Engineer: The target is a CRM domain-containing protein from Gammaproteobacteria: MELNEAQRKRLRGRAHDLHPVVMIGQHGLKPTVLEEISSALDHHQLIKIKLNVGDRDLRDEMIEQVTQYSQSQLIQRIGNVAVLYRRNPDRPDILKEAI

The starting binder is this nanobody: QWQLVESGGGLVQAGGSLRLSCTASGRINSLYVIGWYRQTAGNEREWVAFIDSDGDAEYADSVKGRFTISRDNAKNTVYLQMNSLKPEDTAVYYCARAPWHLVRQGKPDYWGQGTPVTVSS

Here is the predicted structure of the unmutated complex.
């Protein structure tokens, strides 16, 4: 599913007040962390994650691996925080909810 | 250029032991595991074992209890200790670096050159 720019802008707005639900640290992307991210996407569809590593290139690579694994889309990245979106058809569509 | 170099292969009698080494030209960061794979003629490479940056290891069922993977971070080296070798362990063994979610799928992003292991009956 491909998001247009209006949909991406709406998701960025909805993400503004979110708190990170998963923090990724020095131990990297072990299965438990990847499963935690996937579960959070199933439940919330739109989440923040925090990448507690100092190297920007490592954070970029981490995001790429996470989106590849979870089949999610990167909506926004600010510093060490990434906003991820994955539609769950078994839950209400957050893009169609009233603002 | 980032590289992996294997060593330690050879000919050994069934029941014997070999220790394979894999040395990386640079540091292996926490997003990657180092794995050993093996390949017989006409078949796809199969994973054998992998070890993450914390030293946690996993093994294929066919080698559990016989093979031990370990790492020496100061030397950027991963070892595969192969004990109780069987003729069916005969293969070219490859060291590889993979993202965690791709290691079992045989999709590493860097491969070593391979080191042949022959186990005679």
């Amino acid at each position: 599913m491909e998001l247009n720019e209006a949909q991406r802008k709406r998701l960025r707005g909805r993400a503004h007040d979110l708190h990170p639900v998963v923090m990724i640290g020095q131990h990297g992307l072990k299965p438990t962390v990847l499963e935690e991210i996937s579960s959070a996407l199933d439940h919330h569809q739109l989440i923040k994650i925090k990448l507690n590593v100092g190297d920007r290139d490592l954070r970029d690579e981490m995001i790429e691996q996470v989106t590849q694994y979870s089949q999610s889309q990167l909506i926004q990245r600010i510093g060490n925080v990434a906003v991820l979106y994955r539609r769950n058809p078994d839950r209400p569509d957050i893009l169609k909810e009233a603002i | 250029q980032w590289q992996l170099v294997e060593s330690g292969g050879g000919l050994v009698q069934a029941g014997g032991s070999l220790r394979l080494s894999c040395t990386a030209s640079g540091r292996i960061n926490s997003l990657y595991v180092i794995g050993w794979y093996r390949q017989t003629a006409g078949n796809e490479r199969e994973w054998v074992a992998f070890i993450d940056s914390d030293g946690d290891a996993e093994y294929a069922d066919s080698v559990k209890g016989r093979f031990t993977i370990s790492r020496d971070n100061a030397k950027n080296t991963v070892y595969l200790q192969m004990n109780s070798l069987k003729p069916e362990d005969t293969a070219v063994y490859y060291c590889a670096r993979a993202p965690w979610h791709l290691v079992r799928q045989g999709k590493p992003d860097y491969w070593g050159q391979g080191t042949p292991v022959t186990v005679s009956s």

How does it sit?

Analyst: Its CDR1 lies against a target helix, with Asn29 on Leu58, Tyr32 hydrogen-bonded to Glu61, and Leu31 among side chains including Leu29 and Met62. In CDR2, Asp52, Asp54 and Asp56 form salt bridges with Lys30 in a target loop. In CDR3, Pro99, Trp100 and His101 cover the target's Lys30, Pro31, Gln65 and Tyr69. Numbering is sequential along each chain, without an antibody scheme. The structures, and every verdict on whether binding improves, are computed rather than measured.

Engineer: What does Asp52Asn + Asp54Gly do to the binder? Both aspartates pair with target Lys30, and Asp54 also hydrogen-bonds to His27.

Analyst: Predicted affinity falls, so the starting design remains the parent sequence. No reliable pose emerges, but removing negative charge beside a lysine is a plausible cause.

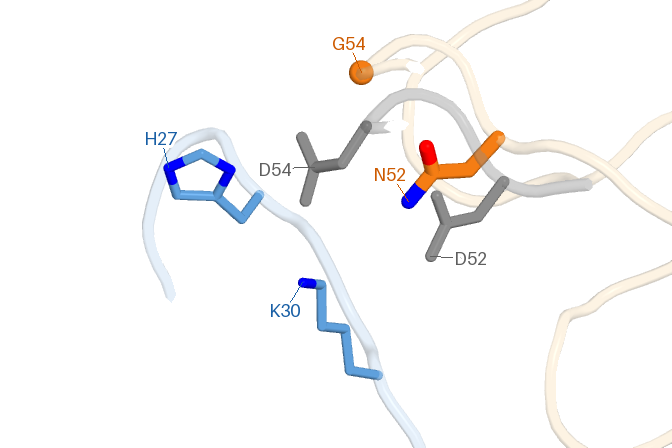
Asp52Asn + Asp54Gly near target His27 and Lys30, with old side chains gray, new ones orange and target residues blue. In every panel, a dashed line is a polar contact in that particular model; the text goes by what most predictions agree on, which may be fewer bonds.

Engineer: And Ser30Pro + Tyr32Pro + Asp54Thr? Ser30 grazes the target loop from Gln26 to Leu29, Tyr32 bonds to Glu61, and Asp54 holds His27 and Lys30.

Analyst: This mutant is inferior by the score, and its placement is uncertain. Prolines may distort CDR1, while threonine lacks the aspartate's charge; those effects cannot be separated.

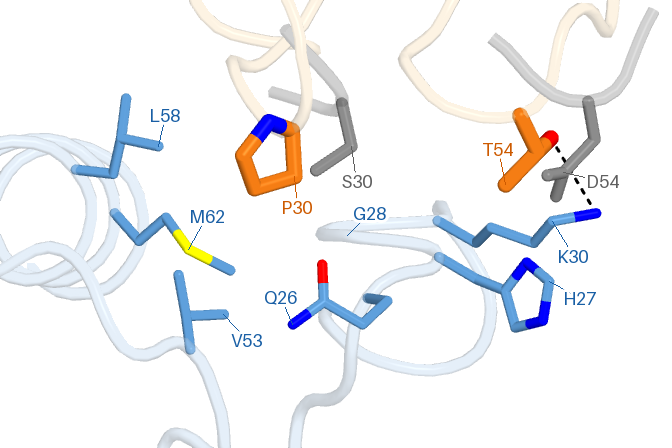
Ser30Pro and Asp54Thr with target residues including Gln26, His27 and Lys30.

Engineer: What about His101Asn? The histidine rests against target Gln65 and Tyr69.

Analyst: It is predicted to bind more weakly. There is no dependable structure, though asparagine may be too small and polar to cover that helical surface.

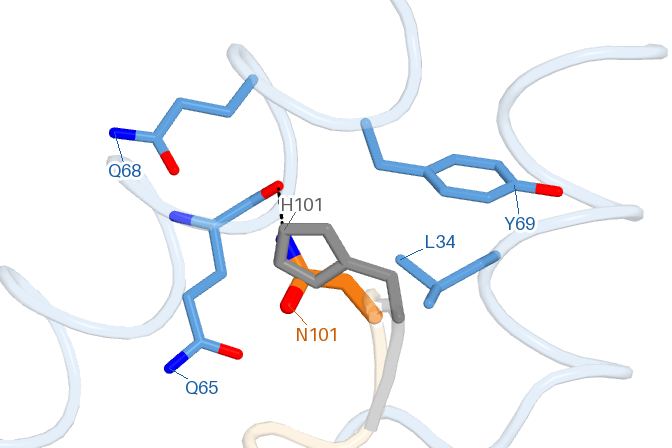
His101Asn beside target Leu34, Gln65, Gln68 and Tyr69.

Engineer: How does Trp100Gln + His101Trp fare? Trp100 touches target Lys30 and Pro31, and His101 touches Gln65 and Tyr69.

Analyst: Predicted affinity rises, and this becomes the parent sequence. Gln100 keeps the Pro31 contact, while Trp101 lies against Leu34, Gln68 and Tyr69. Its broad ring probably suits that partly hydrophobic patch, although either mutation could contribute.

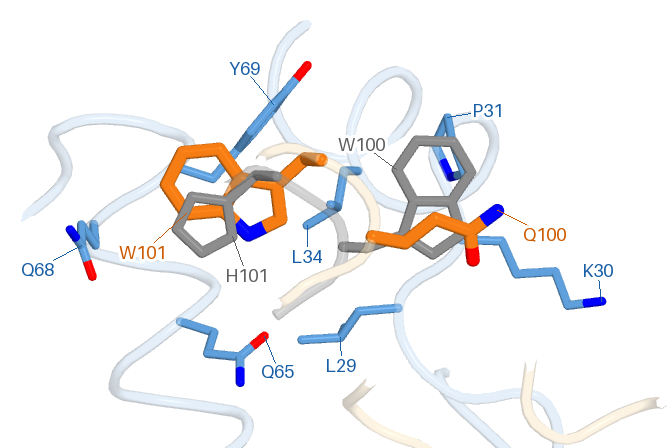
Trp100Gln + His101Trp with target residues including Pro31, Leu34, Gln68 and Tyr69.

Engineer: Take Leu31Lys + Trp101Thr. Leu31 now contacts target Leu29, Leu58, Glu61 and Met62, and Trp101 covers Leu34, Gln68 and Tyr69.

Analyst: The pair is predicted to diminish binding sharply, and no clear pose results. Putting a charge among mostly nonpolar neighbors while removing a large ring likely undermines both patches.

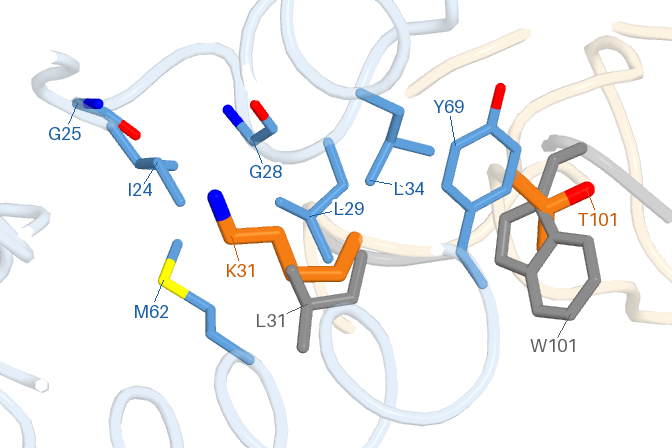
Leu31Lys + Trp101Thr laid onto the parent's pose, near target Leu29, Leu34, Met62 and Tyr69.

Engineer: What happens with Pro99Leu, where the proline sits against target Gln65?

Analyst: That mutant is far inferior by the score. Leucine still touches Gln65, but binder Leu31 loses Leu58 and Met62, and Trp101 loses Gln68. This suggests that proline's compact, rigid ring helps position the surrounding interface.

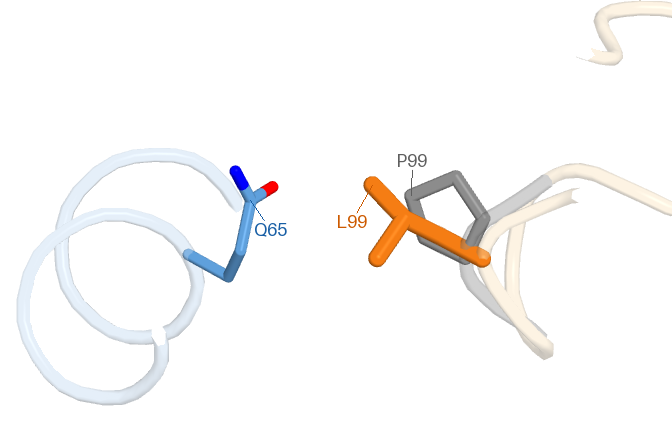
Pro99Leu next to target Gln65.

Engineer: And Ile28Leu + Leu31Val + Ala57Thr? Of these, only Leu31 steadily touches the target, at Leu29, Leu58, Glu61 and Met62.

Analyst: It is predicted to bind more tightly, and all three mutations join the parent sequence. Val31 trades Leu58 for Gln65, and Trp101 gains a hydrogen bond to Gln65. Leu28 and Thr57 make no lasting target contact. The smaller valine may let the loops settle differently, but its effect is not isolated.

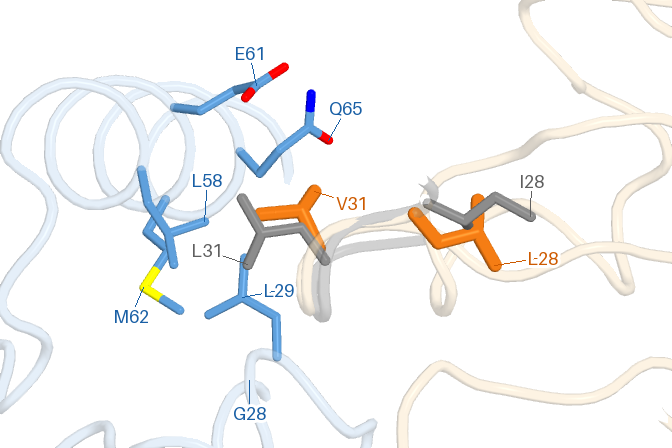
Ile28Leu and Leu31Val with target residues including Leu29, Glu61, Met62 and Gln65.

Engineer: Consider Tyr32Phe + Pro99Ala + Trp101Phe. Tyr32 bonds to target Glu61, Pro99 touches Gln65, and Trp101 bonds to Gln65 while covering Leu34, Gln68 and Tyr69.

Analyst: Predicted affinity falls steeply. The new side chains touch the same partners, and Val31 adds Leu58, but neither phenylalanine can supply the old hydrogen bond. Those losses, perhaps with a looser CDR3, could explain it.

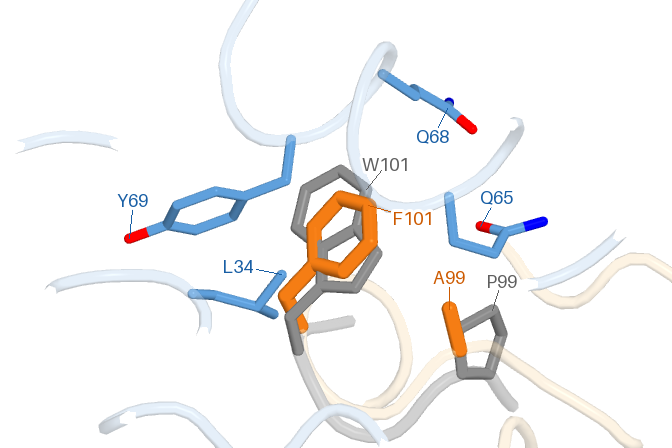
Pro99Ala and Trp101Phe beside target Leu34, Gln65, Gln68 and Tyr69.

Engineer: What does Pro99Thr do at the contact with target Gln65?

Analyst: It is predicted to diminish binding. Threonine keeps that contact, yet the hydrogen bond from Trp101 to Gln65 disappears. As with leucine, the cost seems to fall on other binder residues.

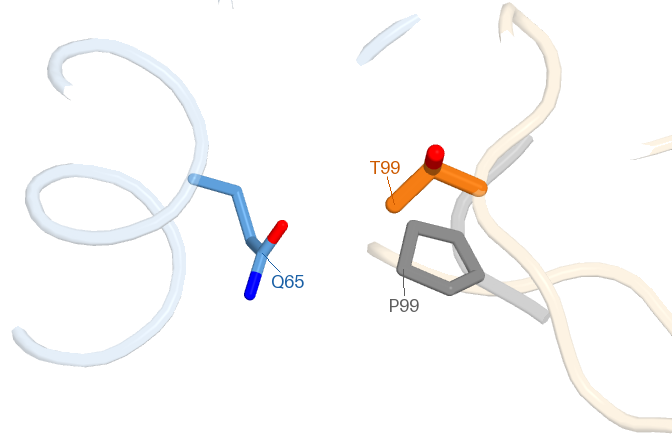
Pro99Thr next to target Gln65.

Engineer: How about Tyr32Asn, replacing the tyrosine that hydrogen-bonds to target Glu61?

Analyst: The mutant is inferior by the score. Asn32 bonds to Glu61 and Gln65, and Val31 gains Leu58 and a backbone hydrogen bond to Gln65. However, Trp101 loses its own bond to Gln65, and binder Asp109 comes close to the similarly charged Glu61. That loss and the repulsion may outweigh the additions.

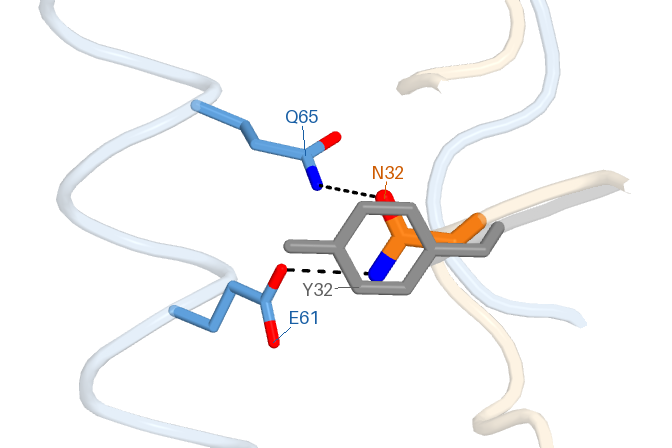
Tyr32Asn with target Glu61 and Gln65.

Engineer: And Ser30Phe? The serine only brushes the target's Gln26 to Leu29 stretch, Leu58 and Met62.

Analyst: It is predicted to bind more weakly. Phe30 presses against Gln26, Gly28, Val53, Leu58 and Met62, but Tyr32 no longer bonds to Glu61. The bulky ring may fill this space at the expense of CDR1's alignment.

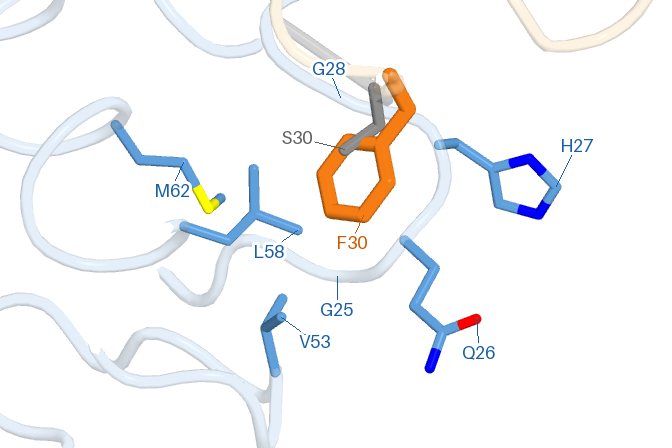
Ser30Phe among target residues including Gln26, Gly28, Val53, Leu58 and Met62.

Engineer: What comes of Tyr32Ile + Pro99Ser, at the residues meeting target Glu61 and Gln65?

Analyst: Predicted affinity falls a long way, with no trustworthy pose to inspect. Isoleucine cannot replace tyrosine's hydrogen bond, and serine lacks proline's rigidity, so both loops may suffer.

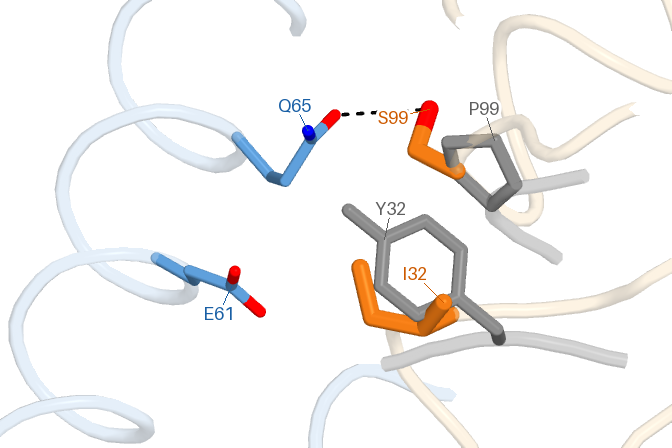
Tyr32Ile + Pro99Ser beside target Glu61 and Gln65.

Engineer: Take Ser30Thr + Tyr32Asp. Ser30 skims the target's Gln26 loop, Leu58 and Met62, while Tyr32 bonds to Glu61.

Analyst: By the score, it is far inferior. Its geometry is unresolved, but an aspartate near Glu61 would probably be repelled. The threonine's share is unknown.

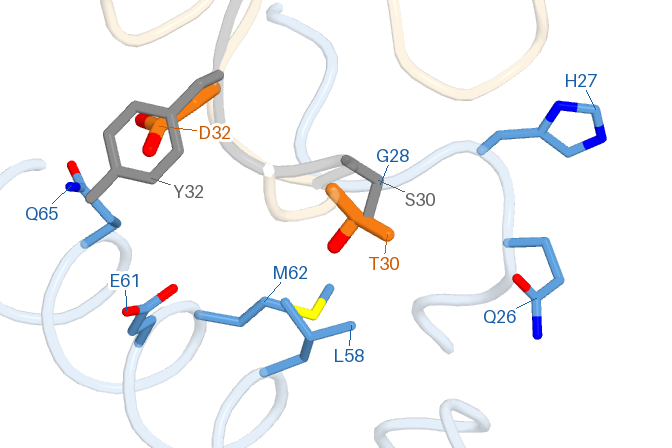
Ser30Thr + Tyr32Asp with target residues including Gln26, Leu58, Glu61 and Met62.

Engineer: What about Ser30Tyr + Pro99Leu, changing that lightly touching serine and the proline against target Gln65?

Analyst: This mutant is predicted to bind much more weakly and cannot be placed with confidence. Pro99Leu is already costly alone in an earlier parent, so the result says little about tyrosine, though it might crowd CDR1.

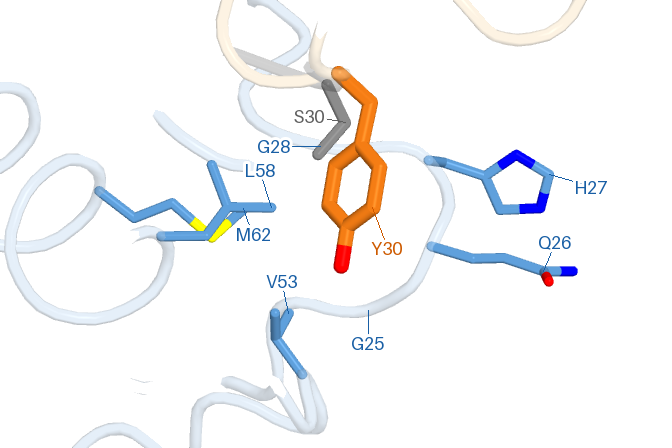
Ser30Tyr among target residues including Gln26, Val53, Leu58 and Met62.

Engineer: And Pro99Ser + Gln100Trp? Pro99 contacts target Gln65, and Gln100 contacts Pro31.

Analyst: Together they are predicted to diminish binding greatly. The restored Trp100 still touches Pro31, and Ser99 hydrogen-bonds to Gln65, while Trp101 loses its bond there. Serine may compete for that partner or relax the loop.

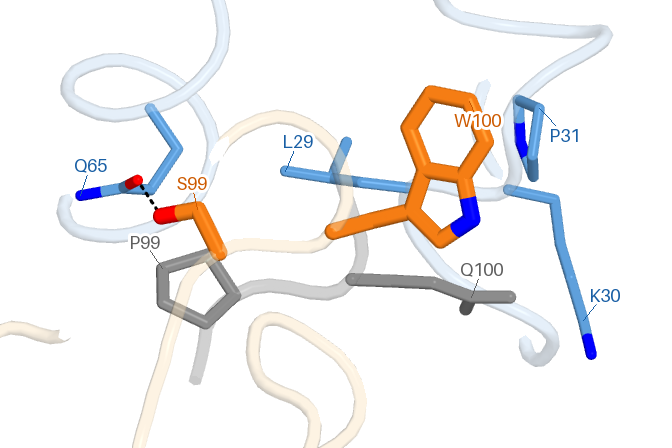
Pro99Ser + Gln100Trp near target Leu29, Lys30, Pro31 and Gln65.

Engineer: How does Ser30Leu fare, given the serine's glancing contact with the target's Gln26 loop, Leu58 and Met62?

Analyst: It is predicted to boost binding and enters the parent sequence. Leu30 nestles against Gln26, Leu58 and Met62, and Tyr32 keeps its bond to Glu61. Leucine apparently supplies hydrophobic contact without the disruption of phenylalanine's rigid ring.

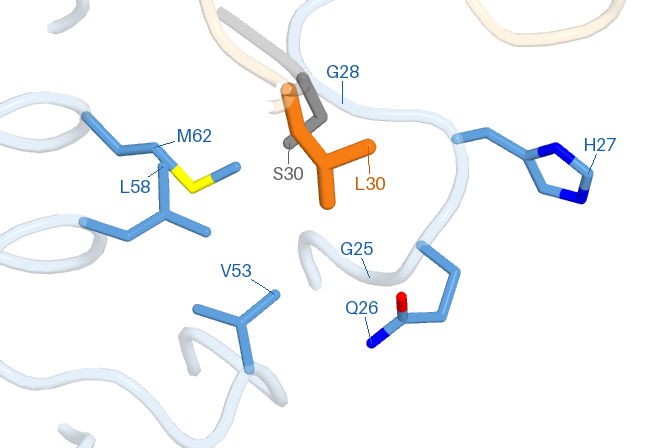
Ser30Leu among target residues including Gln26, Val53, Leu58 and Met62.

Engineer: Consider Tyr32Phe + Asp52Lys + Pro99Gly. Tyr32 touches and bonds to target Glu61, Asp52 pairs with Lys30, and Pro99 meets Gln65.

Analyst: Predicted affinity falls sharply, and no convincing pose is found. A missing hydroxyl, a positive charge facing Lys30 and a more flexible CDR3 could each contribute.

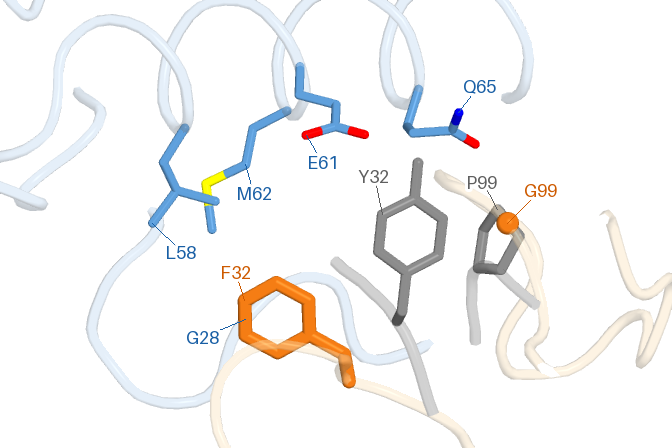
Tyr32Phe and Pro99Gly laid onto the parent's pose, near target Leu58, Glu61, Met62 and Gln65.

Engineer: Which design comes out best overall?

Analyst: The one carrying Ile28Leu + Ser30Leu + Leu31Val + Ala57Thr + Trp100Gln + His101Trp. It is far superior to the start by the score, and its interface is predicted with moderate confidence. Its sequence is: QWQLVESGGGLVQAGGSLRLSCTASGRLNLVYVIGWYRQTAGNEREWVAFIDSDGDTEYADSVKGRFTISRDNAKNTVYLQMNSLKPEDTAVYYCARAPQWLVRQGKPDYWGQGTPVTVSS

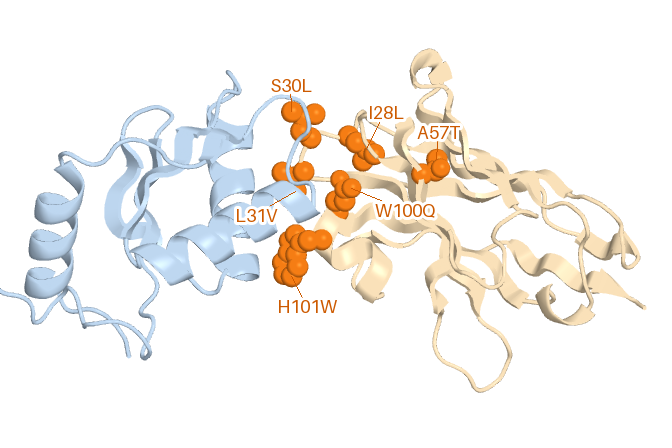
The final complex, with the target pale blue, the binder pale orange and side chains that differ from the start as orange spheres.

Engineer: So what does this target want from a binder?

Analyst: The predictions favor aliphatic side chains in CDR1 around the target's Leu58 and Met62: leucine at binder position 30 and, on less direct evidence, valine at 31. They favor Tyr32 hydrogen-bonding to target Glu61, joined by Asn29, and aspartates at 52, 54 and 56 around target Lys30. In CDR3, they favor proline at 99, probably for loop shape, and tryptophan at 101, which covers target Leu34, Gln68 and Tyr69 while bonding to Gln65. Glutamine suffices at 100.

They argue against replacing Pro99 or Tyr32, putting an aromatic ring at 30, or stripping negative charge from CDR2, though several of those changes appear only in combination. Extra contacts are not predicted to pay off when they cost the bond from Tyr32 to target Glu61 or from Trp101 to target Gln65.